# Shaping an antibody against a Fur family regulator

The target is a bacterial transcriptional regulator of the Fur family, and the binder is an antibody Fv.

Target sequence: MKKMTIQEDLKEKGLKSTKHRMAILDILVKKDHPISAEQIFFEIQEMDVAINLSTVYRNLEVLVEKSMVTKLTLSGDNRSVYEYNRMVHRHYLICLGCKKILAIEHCPIKKYEQQIESETDYKIVGHKLDLYGYCPECREK

Starting antibody: VH: QVQLVQSGAEVKKPGASVKVSCKASGYTFDSYNIHWVRQAPGQGLEWMGYIIPAFSLSKYNEKFKGKATMTSDTSASTAYMELSSLRSDDTAVYYCARTPPNGSGAFAYWGQGTTVTVSS VL: DIVMTQSPSTLSASVGDRVTITCKASQSVDDNLAWYQQKPGKAPKLLISDATNLESGVPSRFSGSGSGTEFTLTISSLQPDDFATYFCQQHWITPYTFGQGTKLEIK

This is the structural model for those sequences.
Amino acid sequence: MKKMTIQEDLKEKGLKSTKHRMAILDILVKKDHPISAEQIFFEIQEMDVAINLSTVYRNLEVLVEKSMVTKLTLSGDNRSVYEYNRMVHRHYLICLGCKKILAIEHCPIKKYEQQIESETDYKIVGHKLDLYGYCPECREK
Amino acid sequence: QVQLVQSGAEVKKPGASVKVSCKASGYTFDSYNIHWVRQAPGQGLEWMGYIIPAFSLSKYNEKFKGKATMTSDTSASTAYMELSSLRSDDTAVYYCARTPPNGSGAFAYWGQGTTVTVSS
Amino acid sequence: DIVMTQSPSTLSASVGDRVTITCKASQSVDDNLAWYQQKPGKAPKLLISDATNLESGVPSRFSGSGSGTEFTLTISSLQPDDFATYFCQQHWITPYTFGQGTKLEIK
């Protein structure tokens, strides 16, 4: 698979490579889990880039619309988290105590889906599965 | 309409402090940073830094660290800048400013300015 | 810090003249360049953002051009209201920095 730069991907999607948009995407590309708009905003403050909080939300909306970023809304929490769209299927383990998110390396129900396809003659095209619990630190409380 | 209204002129002696206010209206205060810009008599414009009201965080031009303290009060929709240990070369007009909604870093909205005069 | 250098420092011109003010940045700021007009005792007024974007309510005789390190403000036909001091400002990275100003005088 050809590796595309962020700038090339933006161009393909018809988006200008603004300094704010580049800063947001650079942060998200480096993360191995989804993060909140607030956390993106805080990490930008470590750069010499001034940005309004409203600008972070506005850019995230555009990037989600263009499928460069995936938006996830956590169960039991109205805050949304965002990740760079790597075009791979991922499932997450979410701590209900501290809200830490851990990526699960394999689809845990792939074999079950294959069994259901065999039994029903349906073609399964998707599912939603994330796991919720307590990390080692939070389960001891 | 967006408005930034600053507190009135101040005359101070060396060594004193002054706190300039900038009351914002016409928009959601926490959604935008408030920048401070100074202009000494007959001189150009100097960017001093900004306050992030939503998180009570400030970013300073290194030149003004230790001189300026920027704060805000969201319930009053007001930003503040305090200058400490005033010297005669702190005599200037101090402006608050805000960027436009489109995300540009240009200053579309300015307060009317607050003149701070430091004299013995 | 990005140094912004304006030229000329003072410009004498007559009503109807075409005037040009230049601004050079010590490193690239892409199109993150603003132009301001300031009259005595008044706050600066934004004329142009993002190098070429004319602000709402600003007369069309004002225009901006350039990118990277060199930028130009042009007034195509000078009017009496245009005698003022003009500043450029980079809004690429902090600290934001201004040019030293160009005083446009009537002559």

The site spans helices and loops. It includes a basic patch (Lys16, Lys19, His20), an aromatic patch (Phe41, Phe42) flanked by Glu38 and Gln45, and a loop, Val49 to Asn52, leading into a helix at Leu53.

All structures and outcomes here are computed, and none has been confirmed by experiment. Antibody residues are marked VH or VL and numbered sequentially along each chain; unmarked residues are the target's. Each round is compared with the reference, the best design so far.

## Round 1: VH Ile52Arg

VH Ile52, in CDR-H2, rests against Phe41 and Gln45. Does arginine here help or harm binding?

Result: It harms predicted binding. The variant cannot be placed reliably, but a long, charged side chain probably suits this partly aromatic surface poorly.

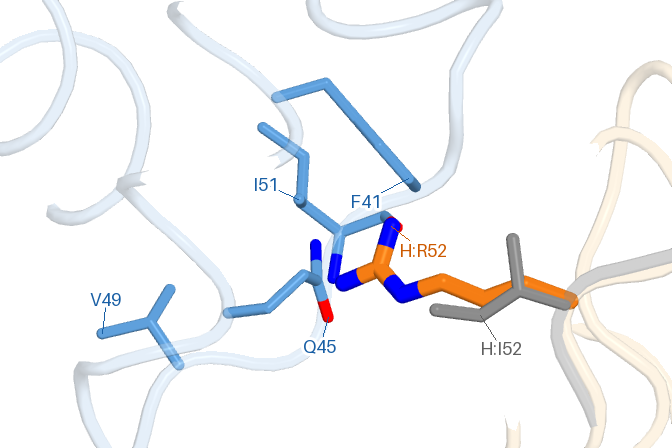
VH Ile52Arg overlaid on the reference pose, with the old side chain gray, the new one orange, and target Phe41, Gln45, Val49 and Ile51 blue. Each close-up shows one of several predicted models, with close polar atoms joined by dashes; the description keeps to bonds found in a majority of the models.

## Round 2: VH Asp30Tyr/Ile52Glu

VH Asp30, in CDR-H1, grazes Leu53, while VH Ile52 meets Phe41 and Gln45. True or false: this pair of mutations strengthens binding?

Result: False; modelled binding gets weaker, and the pose is uncertain. Charge at VH position 52 may again be the trouble, though neither mutation is tested alone.

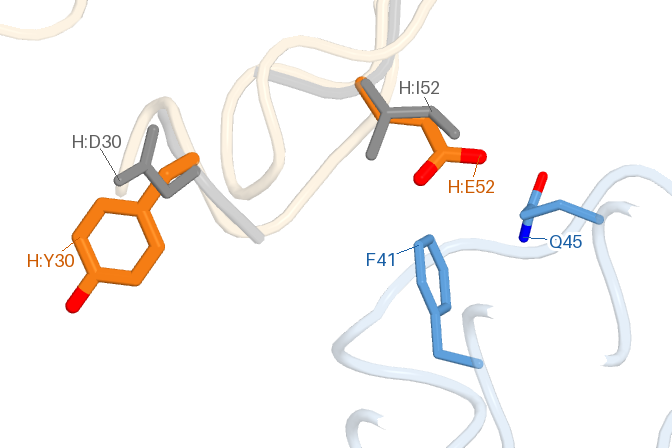
VH Asp30Tyr/Ile52Glu overlaid on the reference pose, with Phe41 and Gln45.

## Round 3: VL Tyr96Val

VL Tyr96, in CDR-L3, only brushes Ala50. If the antibody carried valine here, would binding get stronger?

Result: No, it is predicted to weaken instead. No dependable pose emerges, but the large ring may support neighbouring loops in a way valine cannot.

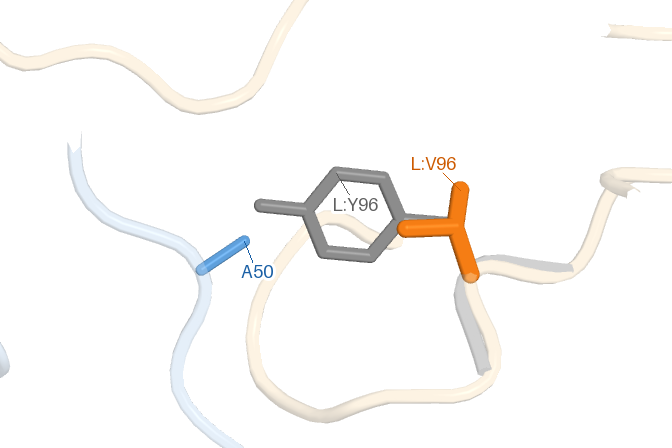
VL Tyr96Val overlaid on the reference pose, with Ala50.

## Round 4: VL Thr94Tyr

VL Thr94, in CDR-L3, shares a backbone-to-backbone hydrogen bond with Asp48. Could tyrosine weaken the interaction?

Result: Yes, weaker binding is expected. The new contacts are unclear; a bulky ring may fit badly where the backbones come so close.

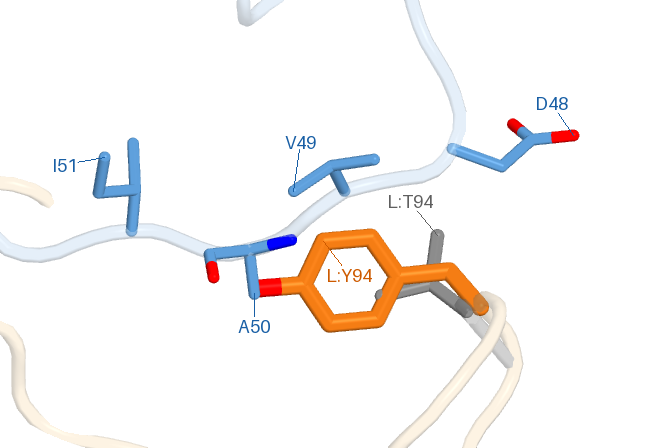
VL Thr94Tyr overlaid on the reference pose, with Asp48 through Ile51.

## Round 5: VH Pro100Ser

VH Pro100, in CDR-H3, has no lasting contact with the target. Is serine an improvement?

Result: No, a predicted regression, with no trustworthy pose. Contacts do not explain it, although proline's rigidity may hold the loop in shape.

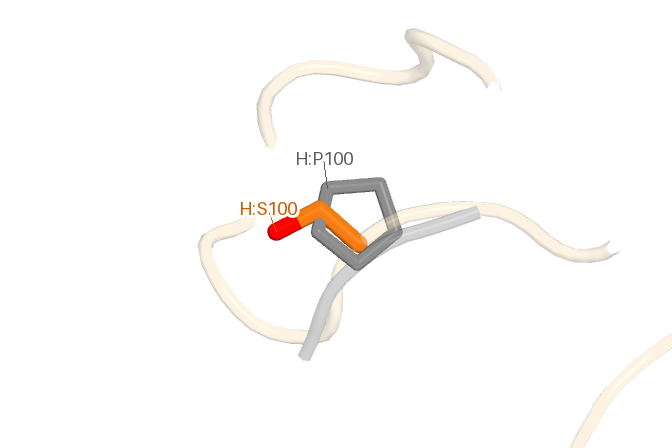
VH Pro100Ser overlaid on the reference pose, with no target residue near enough to draw.

## Round 6: VL Asn32Asp

VL Asn32, in CDR-L1, hydrogen-bonds to Lys19. Does aspartate help or harm?

Result: Neither, really, in the prediction. A salt bridge to Lys19 replaces the hydrogen bond, perhaps gaining only enough to pay for stripping water from the new charge. The starting design remains the reference.

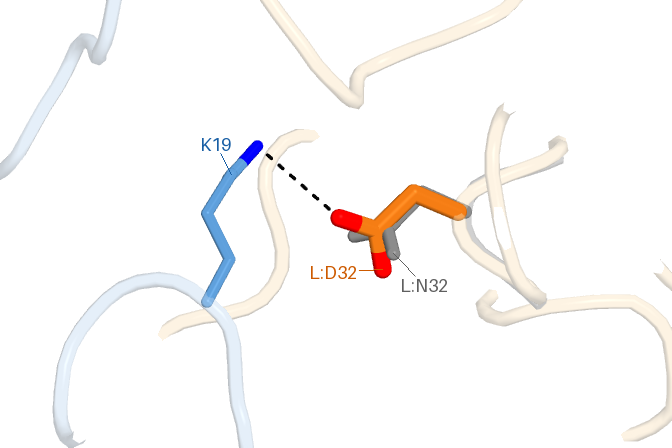
VL Asn32Asp beside Lys19.

## Round 7: VH Ala54Phe

VH Ala54, in CDR-H2, just reaches Leu53. True or false: phenylalanine strengthens binding?

Result: True, predicted binding improves greatly, and this variant becomes the reference. The ring lies against Glu38, Phe41 and Leu53, probably burying surface that alanine leaves open. Elsewhere, VH Tyr32 gains contact with Ser54, and VH Leu57 with Gln45.

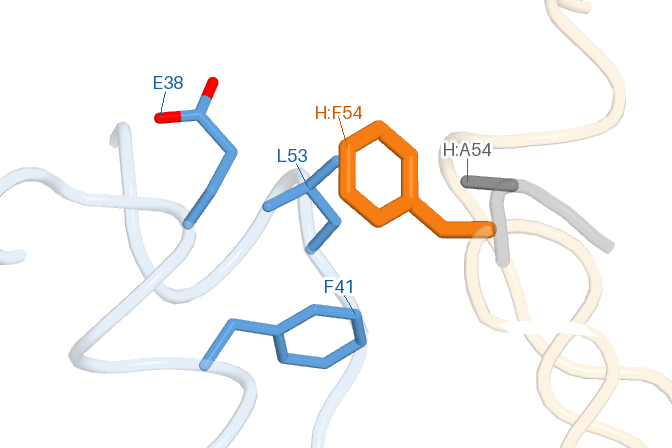
VH Ala54Phe with Glu38, Phe41 and Leu53.

## Round 8: VH Asn33Arg

VH Asn33, in CDR-H1, hydrogen-bonds to the backbone of Ile51 and, through its own backbone, to Asn52. Would arginine make binding stronger?

Result: No, computed binding weakens sharply, and the antibody has no clear placement. Arginine is probably too long to reproduce asparagine's close polar fit against the target loop.

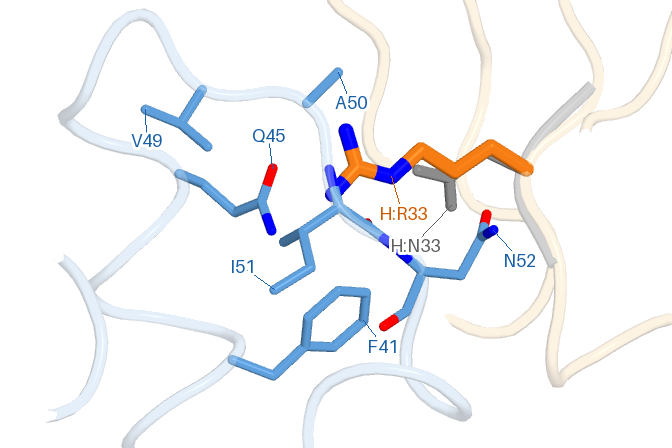
VH Asn33Arg overlaid on the reference pose, with Phe41, Gln45 and Val49 through Asn52.

## Round 9: VH Tyr32Asn

VH Tyr32, in CDR-H1, leans on Asn52 and Ser54. Could asparagine weaken the interaction?

Result: Yes, it is predicted to. Asparagine still touches Asn52 and now hydrogen-bonds to Ser54, but that bond apparently cannot replace the broad surface of a ring.

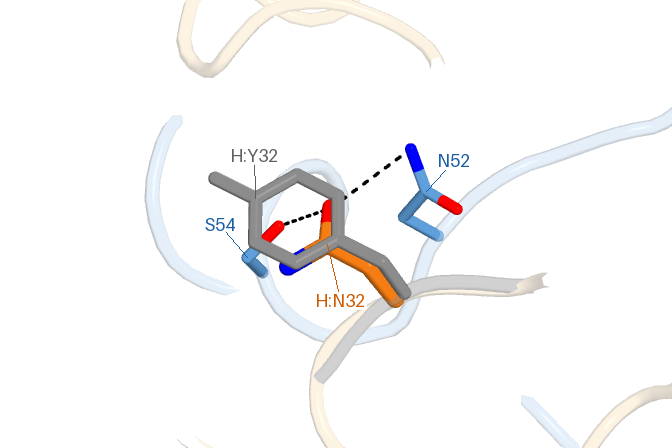
VH Tyr32Asn with Asn52 and Ser54.

## Round 10: VH Gly105Asp

VH Gly105, in CDR-H3, makes no consistent contact with the target. Does aspartate represent an improvement?

Result: Yes, a predicted improvement, carried forward as the reference. Aspartate forms a salt bridge with Lys19 and a hydrogen bond to His20, and VL Tyr96 also bonds to Lys19. Matching the basic patch seems to outweigh the hydrogen bonds lost between VH Pro101 and Arg58 and between VL Thr94 and Asp48.

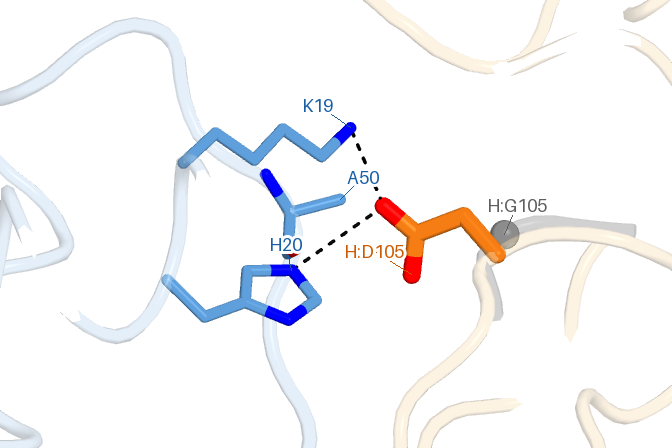
VH Gly105Asp with Lys19, His20 and Ala50.

## Round 11: VL Tyr96Phe

VL Tyr96 now hydrogen-bonds to Lys19. Does removing its hydroxyl help or harm?

Result: Neither; modelled binding is similar, and the reference stays. Phenylalanine gives up that bond and sits against Ala50, while the VH Pro101 and VL Thr94 bonds return. Together with the earlier valine result, this suggests the ring matters more than the hydroxyl.

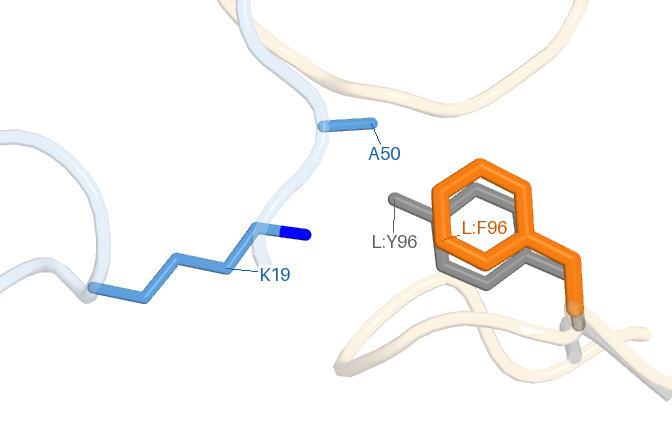
VL Tyr96Phe with Lys19 and Ala50.

## Round 12: VH Thr99Asp

VH Thr99, in CDR-H3, hydrogen-bonds to Asn52. True or false: aspartate strengthens binding?

Result: False; predicted binding gets weaker. Aspartate also bonds to Asn52, and VH Pro101 regains its bond to Arg58, so the contacts do not explain the loss. Holding a charge against a neutral partner may be costly.

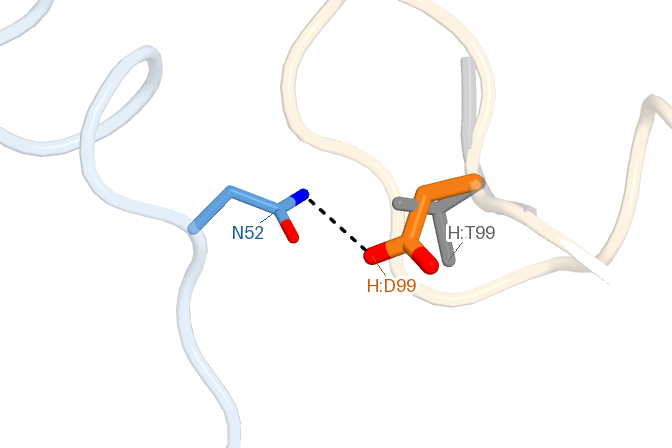
VH Thr99Asp beside Asn52.

## Round 13: VH Ser31Leu/Phe55Leu

VH Ser31, in CDR-H1, makes backbone hydrogen bonds with Leu53 and Ser54. VH Phe55, in CDR-H2, covers Phe41, Phe42 and Gln45. With leucine at both positions, would binding get stronger?

Result: Yes, it is computed to get stronger, and both mutations enter the reference. VH Leu31 keeps the backbone bonds and adds packing against Leu53, Ser54 and Tyr57. VH Leu55 keeps the same partners, and the VH Pro101 bond to Arg58 returns. The added nonpolar contact is a plausible cause, but neither mutation can be credited alone.

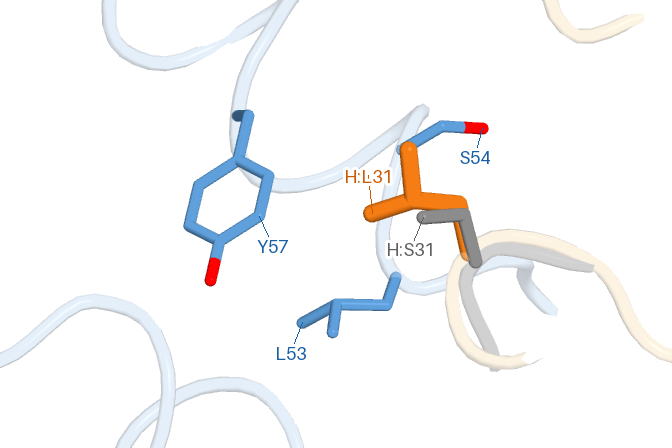
VH Ser31Leu with Leu53, Ser54 and Tyr57.

## Round 14: VH Leu31Met/Tyr32Arg

VH Leu31 nestles against Leu53, Ser54 and Tyr57, and VH Tyr32 against Asn52 and Ser54. Could changing both weaken the interaction?

Result: Yes, predicted binding is much weaker. Methionine preserves leucine's contacts, while arginine touches Asn52 and hydrogen-bonds to Ser54. The resemblance to round 9 casts suspicion on the lost ring, though methionine may contribute.

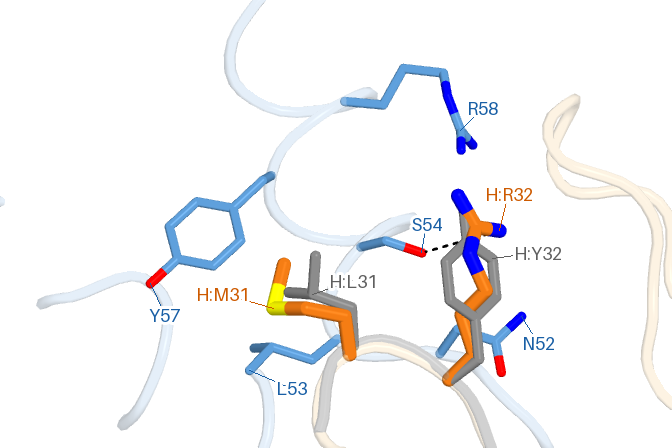
VH Leu31Met/Tyr32Arg with Asn52, Leu53, Ser54, Tyr57 and Arg58.

## Round 15: VH Leu31Asp

VH Leu31 combines backbone bonds to Leu53 and Ser54 with packing that extends to Tyr57. Is aspartate an improvement?

Result: No, a large predicted regression. The pose shifts, those backbone bonds disappear, and aspartate touches only Ser54. A short, charged side chain probably matches Leu53 and Tyr57 poorly.

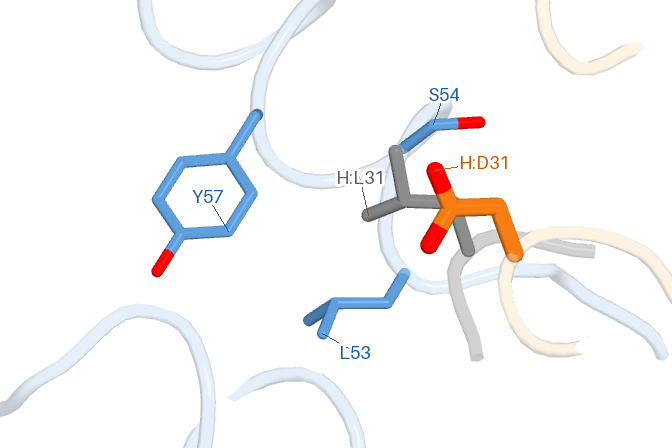
VH Leu31Asp with Leu53, Ser54 and Tyr57.

## Round 16: VH Asp105Glu

VH Asp105 forms a salt bridge with Lys19. Does a longer acid help or harm?

Result: Neither, really; computed binding is about the same, and the reference stands. Glutamate trades the salt bridge for contact with His20 and Ala50, which may compensate.

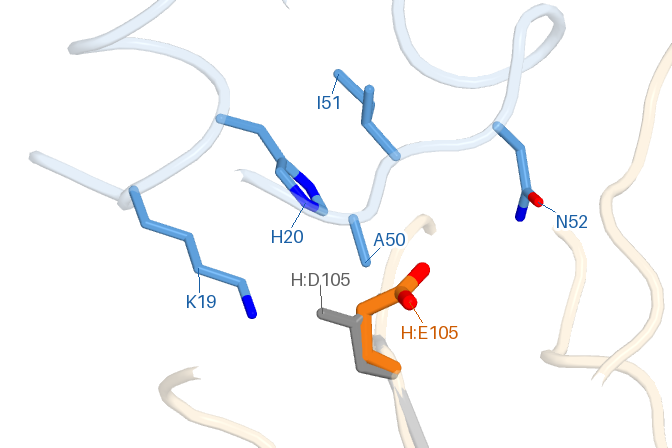
VH Asp105Glu with Lys19, His20 and Ala50 through Asn52.

## Which design ranks highest?

The round 13 variant, carrying VH Ser31Leu/Ala54Phe/Phe55Leu/Gly105Asp with VL unchanged, ranks far above the start and has a confidently predicted interface.

Its sequence: VH: QVQLVQSGAEVKKPGASVKVSCKASGYTFDLYNIHWVRQAPGQGLEWMGYIIPFLSLSKYNEKFKGKATMTSDTSASTAYMELSSLRSDDTAVYYCARTPPNGSDAFAYWGQGTTVTVSS VL: DIVMTQSPSTLSASVGDRVTITCKASQSVDDNLAWYQQKPGKAPKLLISDATNLESGVPSRFSGSGSGTEFTLTISSLQPDDFATYFCQQHWITPYTFGQGTKLEIK

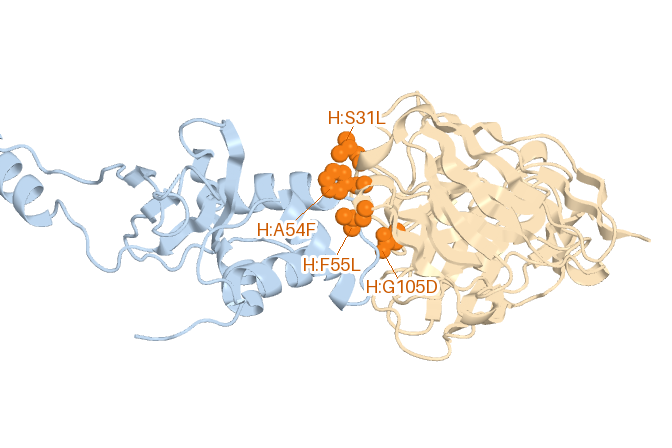
The whole complex, with the target pale blue, the antibody pale orange and side chains that differ from the start as orange spheres.

## What does this target want from a binder?

The predictions favor nonpolar cover over Phe41, Phe42, Leu53 and Tyr57: an aromatic ring at VH 54, isoleucine at VH 52, and leucines at VH 31 and 55, introduced as a pair. Around Asn52 they favor small, neutral hydrogen-bonding residues, VH Asn33 and VH Thr99, alongside the ring of VH Tyr32. Near Lys19 and His20, either acid suits VH 105, and either tyrosine or phenylalanine suits VL 96.

They disfavor the charged replacements tried at VH 31, 32, 33, 52 and 99, a bulky ring at VL 94, and serine in place of VH Pro100. A new hydrogen bond or salt bridge does not ensure better predicted binding, as VH Tyr32Asn and VL Asn32Asp show: it must be weighed against what the old residue provides.